Target, 7,8-dihydroneopterin aldolase: MDKIFVEGMRFYGYHGAYRAENELGQRFNADVVLEMDTRNAASTDELEDTVNYALVYSLAQEIIEGDAVQLVETLANRLADRLLEVFPPVQGVTVKVTKPDPPIHGHYNAVAVEVSRERRRNEH

Starting nanobody binder, numbered sequentially along its chain: EVQLVESGGGVVQPGGSLRLSCVASRITFRLLIVAWYRQTPGNQRDWLATITNDGQKWYADSVKGRFTVSRDNAKNTVYLQMNSLRPEDTALYYCRDLLRGYWGQGTLVTVSS

A model of the two together, with the target as the first chain:
Amino acid sequence: MDKIFVEGMRFYGYHGAYRAENELGQRFNADVVLEMDTRNAASTDELEDTVNYALVYSLAQEIIEGDAVQLVETLANRLADRLLEVFPPVQGVTVKVTKPDPPIHGHYNAVAVEVSRERRRNEH
Amino acid sequence: EVQLVESGGGVVQPGGSLRLSCVASRITFRLLIVAWYRQTPGNQRDWLATITNDGQKWYADSVKGRFTVSRDNAKNTVYLQMNSLRPEDTALYYCRDLLRGYWGQGTLVTVSS
Repeated sequence: MDKIFVEGMRFYGYHGAYRAENELGQRFNADVVLEMDTRNAASTDELEDTVNYALVYSLAQEIIEGDAVQLVETLANRLADRLLEVFPPVQGVTVKVTKPDPPIHGHYNAVAVEVSRERRRNEH
Repeated sequence: EVQLVESGGGVVQPGGSLRLSCVASRITFRLLIVAWYRQTPGNQRDWLATITNDGQKWYADSVKGRFTVSRDNAKNTVYLQMNSLRPEDTALYYCRDLLRGYWGQGTLVTVSS
């Protein structure tokens, strides 16, 4: 299955279980991989036959810069589900949401959650 | 918050046409991505068509060629033109804001003699 990458999307949001996260906010990164057959789009050379990358960005922005949630898992799962709903030709999606500067005790580079979804048979 | 209101449902004879409208309120931008669904009693909602803010469109096989989705960004409105209607198209029709996940209240379409 061919893959389409939309990587390095950077946002600012107020998600988190801690009050400081909800009040001060922090940066969030998103990386999206969409699985679809690209051969039809390549043969027609029509934008209508592939995924519009600007829409992937807008969807990620709406979720990650929208109403605050507690868990990064929520963001990643919601974005993955929404990508499958928006783009019927997409057969699978992988979403990684990263907190590059998490306000947690310890010595970390980042905290991230990656989720993967496949379109079920008879699902669009 | 964003609200979606469907309209245009009603009773129509087989072979007839209806045009449904989905009006979005409290939204001032062109980021609305809308899908149409329908539901019969006791069943899950079935996806019918999607239109993106830049005009990309997809249709379920069951309605391809009979239904057309379109949008008027100046009115924040998405339309579902339903032609060659059949009794099995009888359902409650919903629009959904795919960016935010919100549903409209639904509009009833009945196709009968």

All structures and binding effects here are computed rather than measured, and may be mistaken.

## Variant 1: L98→Y

In the model, L98→Y renders the binder far less sticky toward the target. In CDR3, L98 rests against target E85 and V86 and makes a backbone hydrogen bond to target R82. The tyrosine form cannot be placed reliably, perhaps because the ring is too bulky. The starting design remains the template.

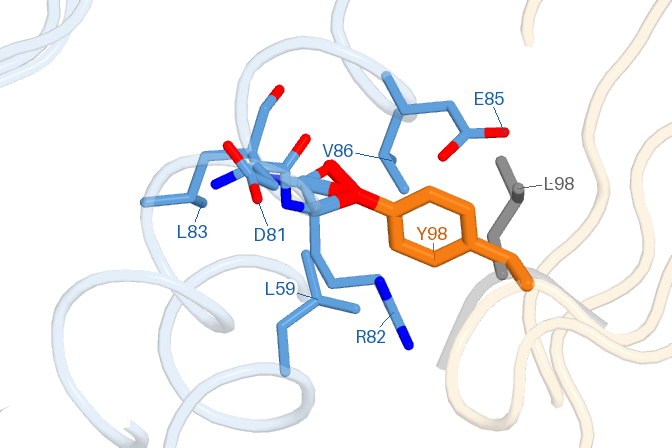
L98→Y near target R82, E85 and V86, with the old side chain gray, the new one orange and target residues blue. These views use one predicted model apiece and draw its polar contacts as dashes; a bond that most other predictions lack is treated as absent in the text.

## Variant 2: T50→S/N53→L/L98→E

Predicted consequence of T50→S/N53→L/L98→E: preserved binding. Binder positions 50 and 53, in CDR2, give up only marginal contacts. E98 keeps the backbone bond to target R82 but loses leucine's packing, while binder I33 gains contact with target F87, possibly compensating. The template is unchanged.

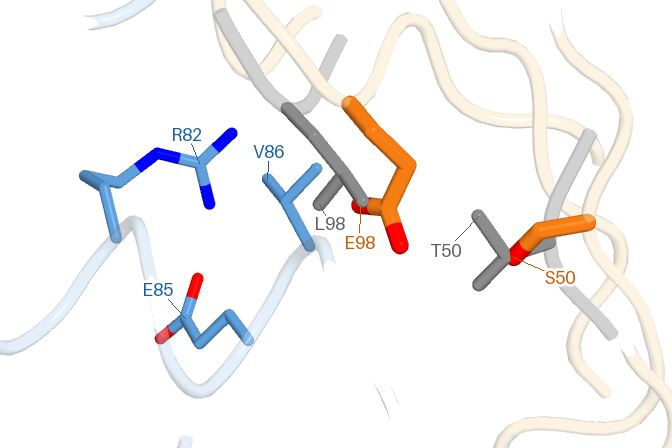
L98→E and T50→S with target R82, E85 and V86.

## Variant 3: Q56→A

The Q56→A form is predicted to perform on a par with the template and is not kept. In CDR2, Q56 lies against target E48 and hydrogen-bonds to the backbone of target T50. Alanine only grazes E48, suggesting these contacts are dispensable.

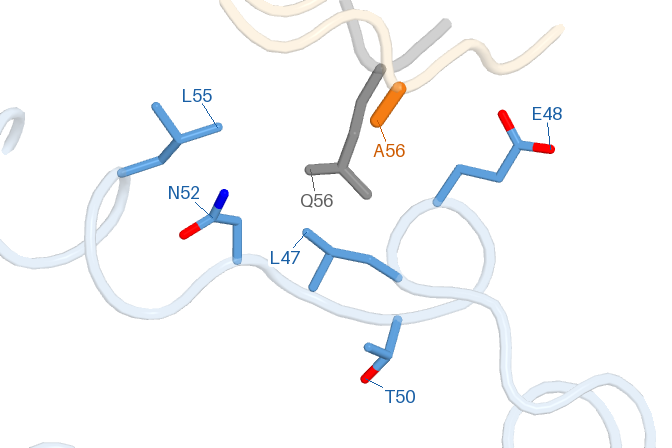
Q56→A with target E48 and T50.

## Variant 4: L99→I/R100→K

As modelled, L99→I/R100→K leaves the binder about as sticky as before. In CDR3, I99 keeps target L59 and E62, loses target S58 and adds a backbone bond to target R82. K100 adds a salt bridge to target E62. Neither mutation is carried forward.

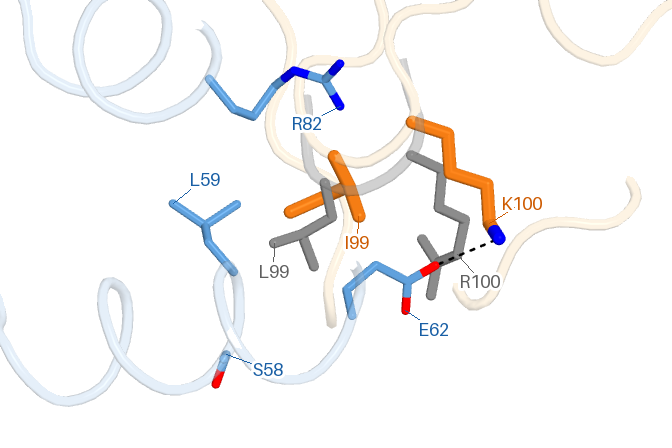
L99→I/R100→K with target S58, L59, E62 and R82.

## Variant 5: L98→F/L99→N

Computed consequence of L98→F/L99→N: greatly weakened binding. The two leucines cover target S58, L59, E62, E85 and V86, whereas the variant has no dependable bound structure. A ring at 98, a polar residue at 99 or both may be responsible. The template stands.

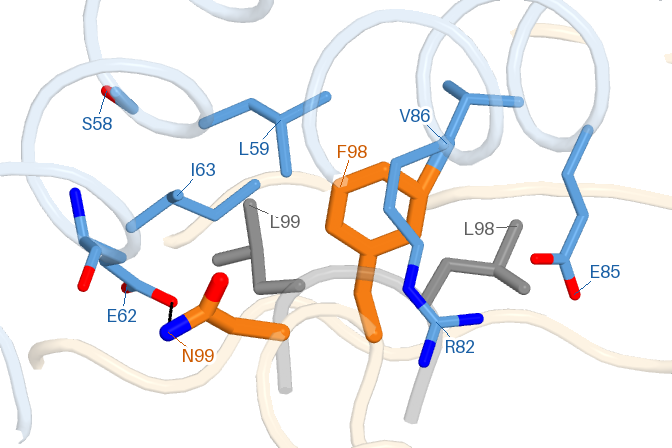
L98→F/L99→N with target L59, E62, R82 and V86.

## Variant 6: R100→L

The R100→L form is expected to roughly match the template, which stays. Leucine leans on target E62 as arginine does, so a positive charge at binder position 100 appears optional.

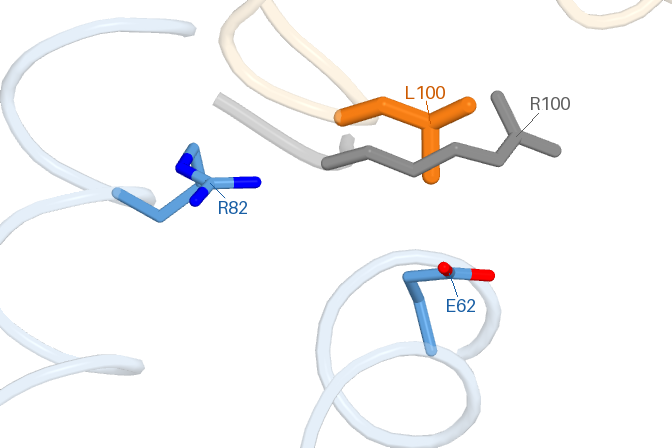
R100→L with target E62 and R82.

## Variant 7: N53→I/L98→M

In the prediction, N53→I/L98→M makes the binder far stickier, and this becomes the template. Direct contacts hardly change: I53 still only brushes target L55, and M98 keeps target R82, E85 and V86. Elsewhere, binder I33 gains packing against target L59, and binder D54 against target N52. Flexible methionine may let the interface settle, but neither mutation is tested alone.

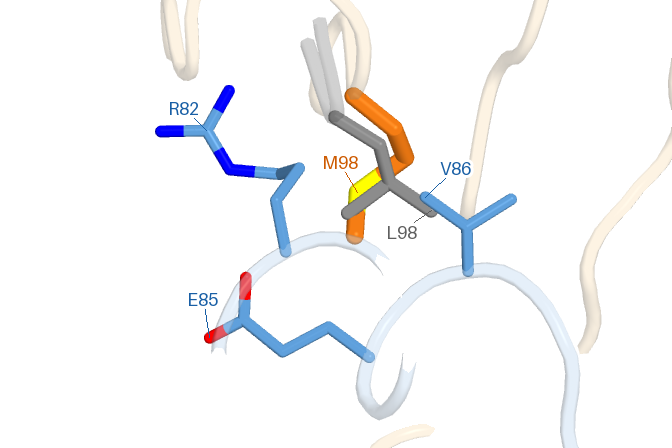
L98→M with target R82, E85 and V86.

## Variant 8: L32→K/I33→V

Expected consequence of L32→K/I33→V: weakened binding, so the template stays. In CDR1, position 32 remains peripheral. I33 reaches target L55, L59 and V86, but the shorter valine reaches only L55, and binder D54, W58 and L99 also lose packing. Poorer hydrophobic coverage is a plausible cause, though the lysine may contribute.

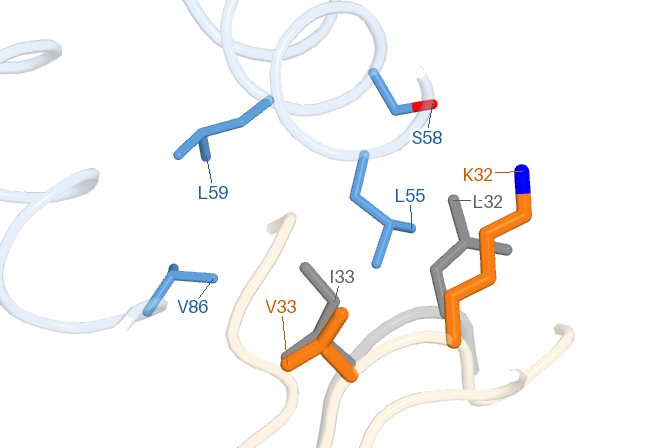
L32→K/I33→V with target L55, S58, L59 and V86.

## Variant 9: M98→L/L99→I

Against the target, the M98→L/L99→I form is predicted to do worse than the template and is dropped. L98 keeps methionine's partners, while I99 loses target S58. The packing that binder I33 and D54 gain in variant 7 disappears, which fits a role for methionine without proving it.

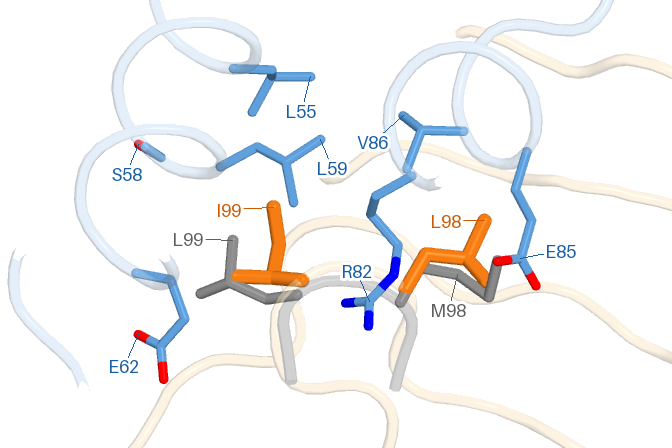
M98→L/L99→I with target S58, L59, E85 and V86.

## Variant 10: R96→D

In the model, R96→D renders the binder much less sticky. In CDR3, R96 forms a salt bridge with target E85, despite lying near the positive target R82. Aspartate holds no stable contact, and binder L99 loses its backbone bond to R82. Reversing the charge probably trades attraction to E85 for repulsion. R96 stays.

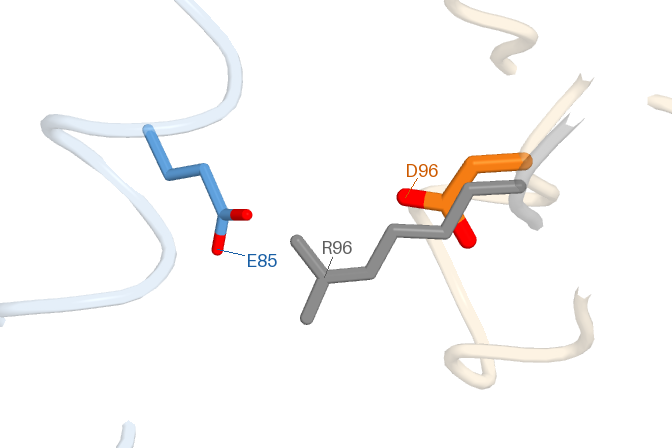
R96→D with target E85.

## Variant 11: L99→Y

Predicted consequence of L99→Y: sharply weakened binding. Tyrosine keeps leucine's contacts with target S58, L59, E62 and R82, and only the packing of binder D54 against target N52 is lost. The contacts do not explain so large a drop. The template keeps L99.

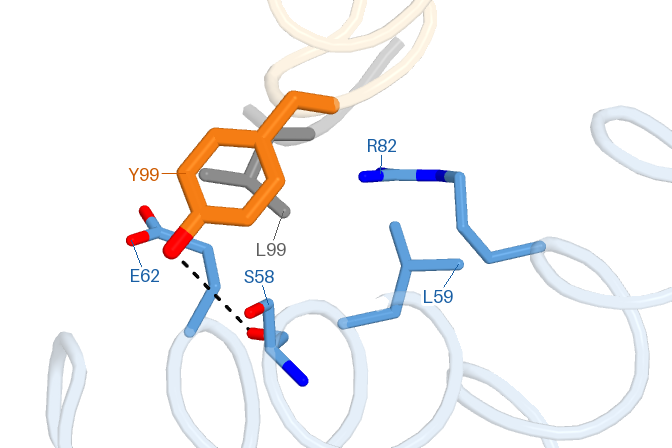
L99→Y with target S58, L59, E62 and R82.

## Variant 12: I33→V/D54→T/L99→I

The I33→V/D54→T/L99→I form is computed to perform about as well as the template and is not adopted. V33 loses target L59, T54 loses the hydrogen bond to target N52, and I99 loses target E62 and R82. Why these losses cost so little is unclear, but valine at 33 is evidently tolerated in some settings.

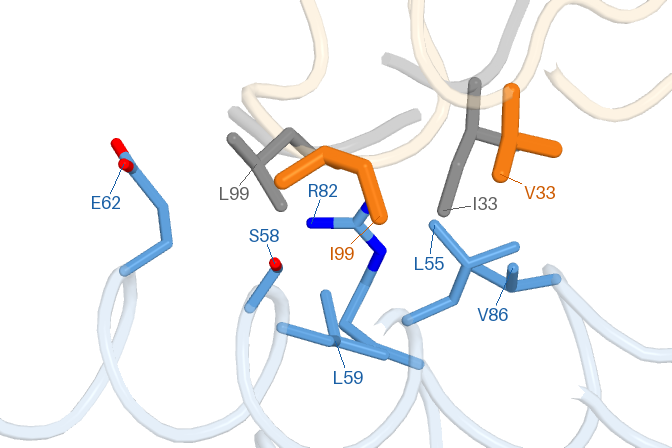
I33→V and L99→I with target L55, L59, E62 and V86.

## Variant 13: Q56→A

On the current template, Q56→A is predicted to make the binder far stickier, and it is carried forward. Alanine gives up hydrogen bonds to the backbone of target E48 and T50 but stays against E48. Binder D54 gains target L47, binder I33 exchanges target L59 for F87, and binder L99 loses its bond to target R82. The smaller residue may let CDR2 seat differently. The same mutation is neutral in variant 3, so its benefit appears to depend on I53, M98 or both.

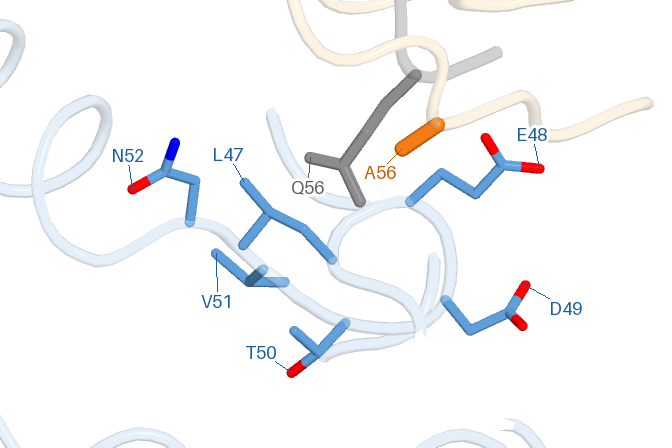
Q56→A with target L47, E48, T50 and N52.

## Variant 14: L32→D/D54→L/R96→F

Modelled consequence of L32→D/D54→L/R96→F: greatly weakened binding. Position 32 stays marginal, L54 loses the hold on target L47 and N52, and F96 cannot form the salt bridge to target E85. Binder I33 and R100 also lose packing. Removing both polar anchors probably matters, although the effects cannot be separated. The template stands.

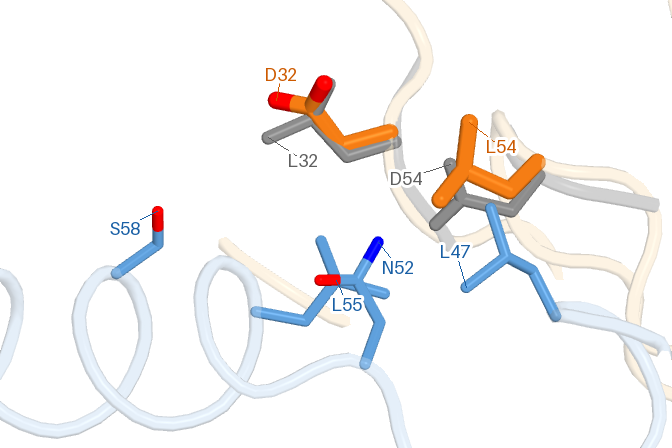
L32→D and D54→L with target L47, N52, L55 and S58.

## Variant 15: I33→L/L99→I

The I33→L/L99→I form is expected to fare worse than the template and is set aside. I99 keeps target S58 and L59, while L33 keeps target V86 and F87 but loses L55. This hints that side-chain branching matters at binder position 33.

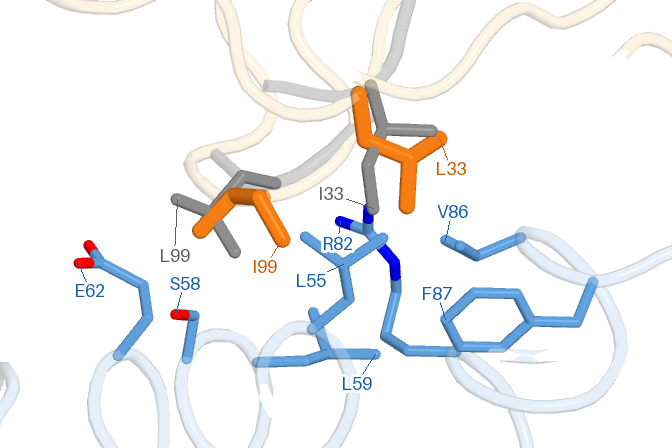
I33→L/L99→I with target L55, L59, V86 and F87.

## Variant 16: G55→R/L99→I/G101→E

As computed, G55→R/L99→I/G101→E renders the binder stickier and becomes the template. R55, in CDR2, only skims target E48, as glycine does. I99 adds contact with target E62, and E101, in CDR3, settles against target R82 in a salt bridge. That charge pair is a plausible source of the gain, though it is not isolated.

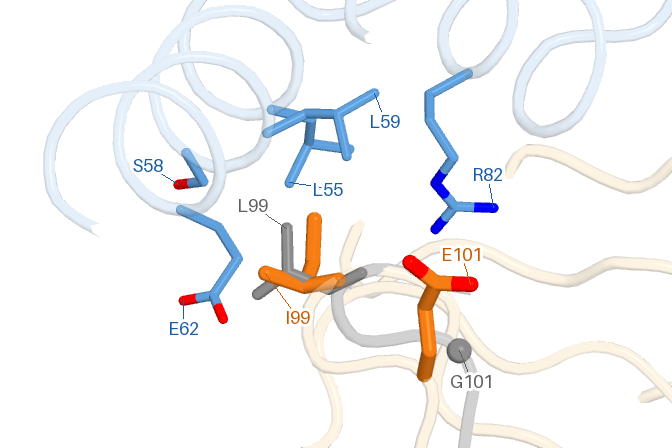
L99→I and G101→E with target S58, L59, E62 and R82.

## Variant 17: R30→K/A56→S

Predicted consequence of R30→K/A56→S: preserved binding, with no change of template. Position 30, in CDR1, has no lasting target contact either way. S56 restores hydrogen bonds to the backbone of target E48 and T50, which again seem to add little.

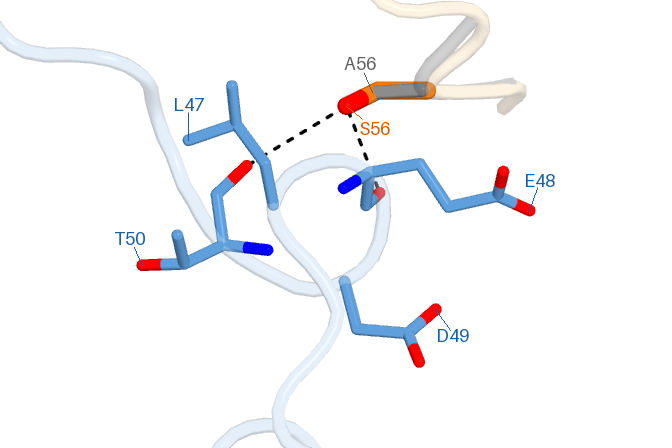
A56→S with target E48 and T50.

## Variant 18: L32→Y/D54→R

The L32→Y/D54→R form is predicted to perform far worse than the template and is discarded. Y32 stays at the fringe. R54 loses aspartate's packing against target L47 and N52 and its hydrogen bond to N52, while binder I99 loses target E62. Arginine may be too long here, though the tyrosine could share the blame.

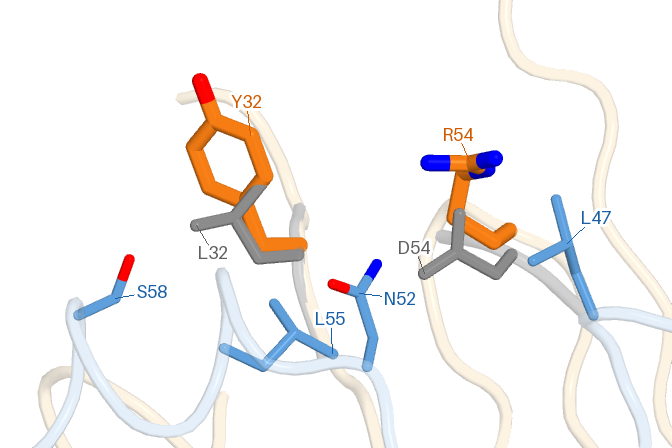
L32→Y/D54→R with target L47, N52, L55 and S58.

## What the target asks of a binder

The best design is variant 16, which carries N53→I/G55→R/Q56→A/L98→M/L99→I/G101→E and is predicted to bind far better than the start, with a confidently modelled interface.

Final sequence: EVQLVESGGGVVQPGGSLRLSCVASRITFRLLIVAWYRQTPGNQRDWLATITIDRAKWYADSVKGRFTVSRDNAKNTVYLQMNSLRPEDTALYYCRDMIREYWGQGTLVTVSS

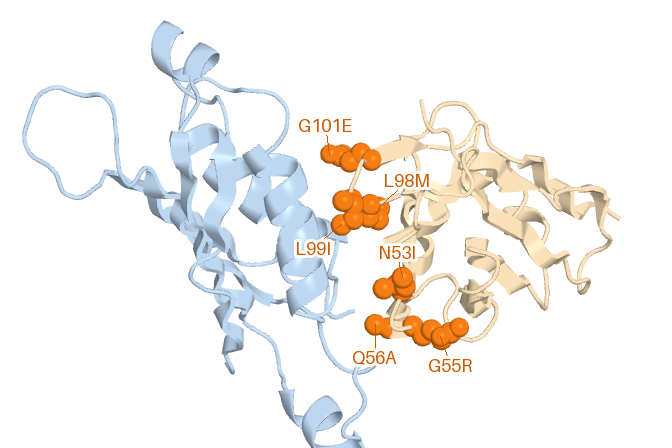
The final complex, with the target pale blue, the binder pale orange and side chains that differ from the start as orange spheres.

The predictions favor aliphatic side chains over the target's hydrophobic patch at L55, L59, V86 and F87: isoleucine at binder position 33, methionine at 98 (introduced together with I53), and leucine or isoleucine at 99. Binder T52 also covers target L55, while binder W47 and W58 lie against the target loop around P88.

Around this core they favor complementary polar groups: binder R96 with target E85, binder D54 with target N52, and probably binder E101 with target R82. Binder position 56 does best when small, as alanine or serine, once I53 and M98 are present. Position 100 accepts arginine, lysine or leucine beside target E62.

The predictions disfavor aspartate at binder position 96 and tyrosine at 98 or 99. On the weaker evidence of combined mutations, they also argue against phenylalanine at 96 or 98, asparagine at 99, leucine at 33, and leucine or arginine at 54.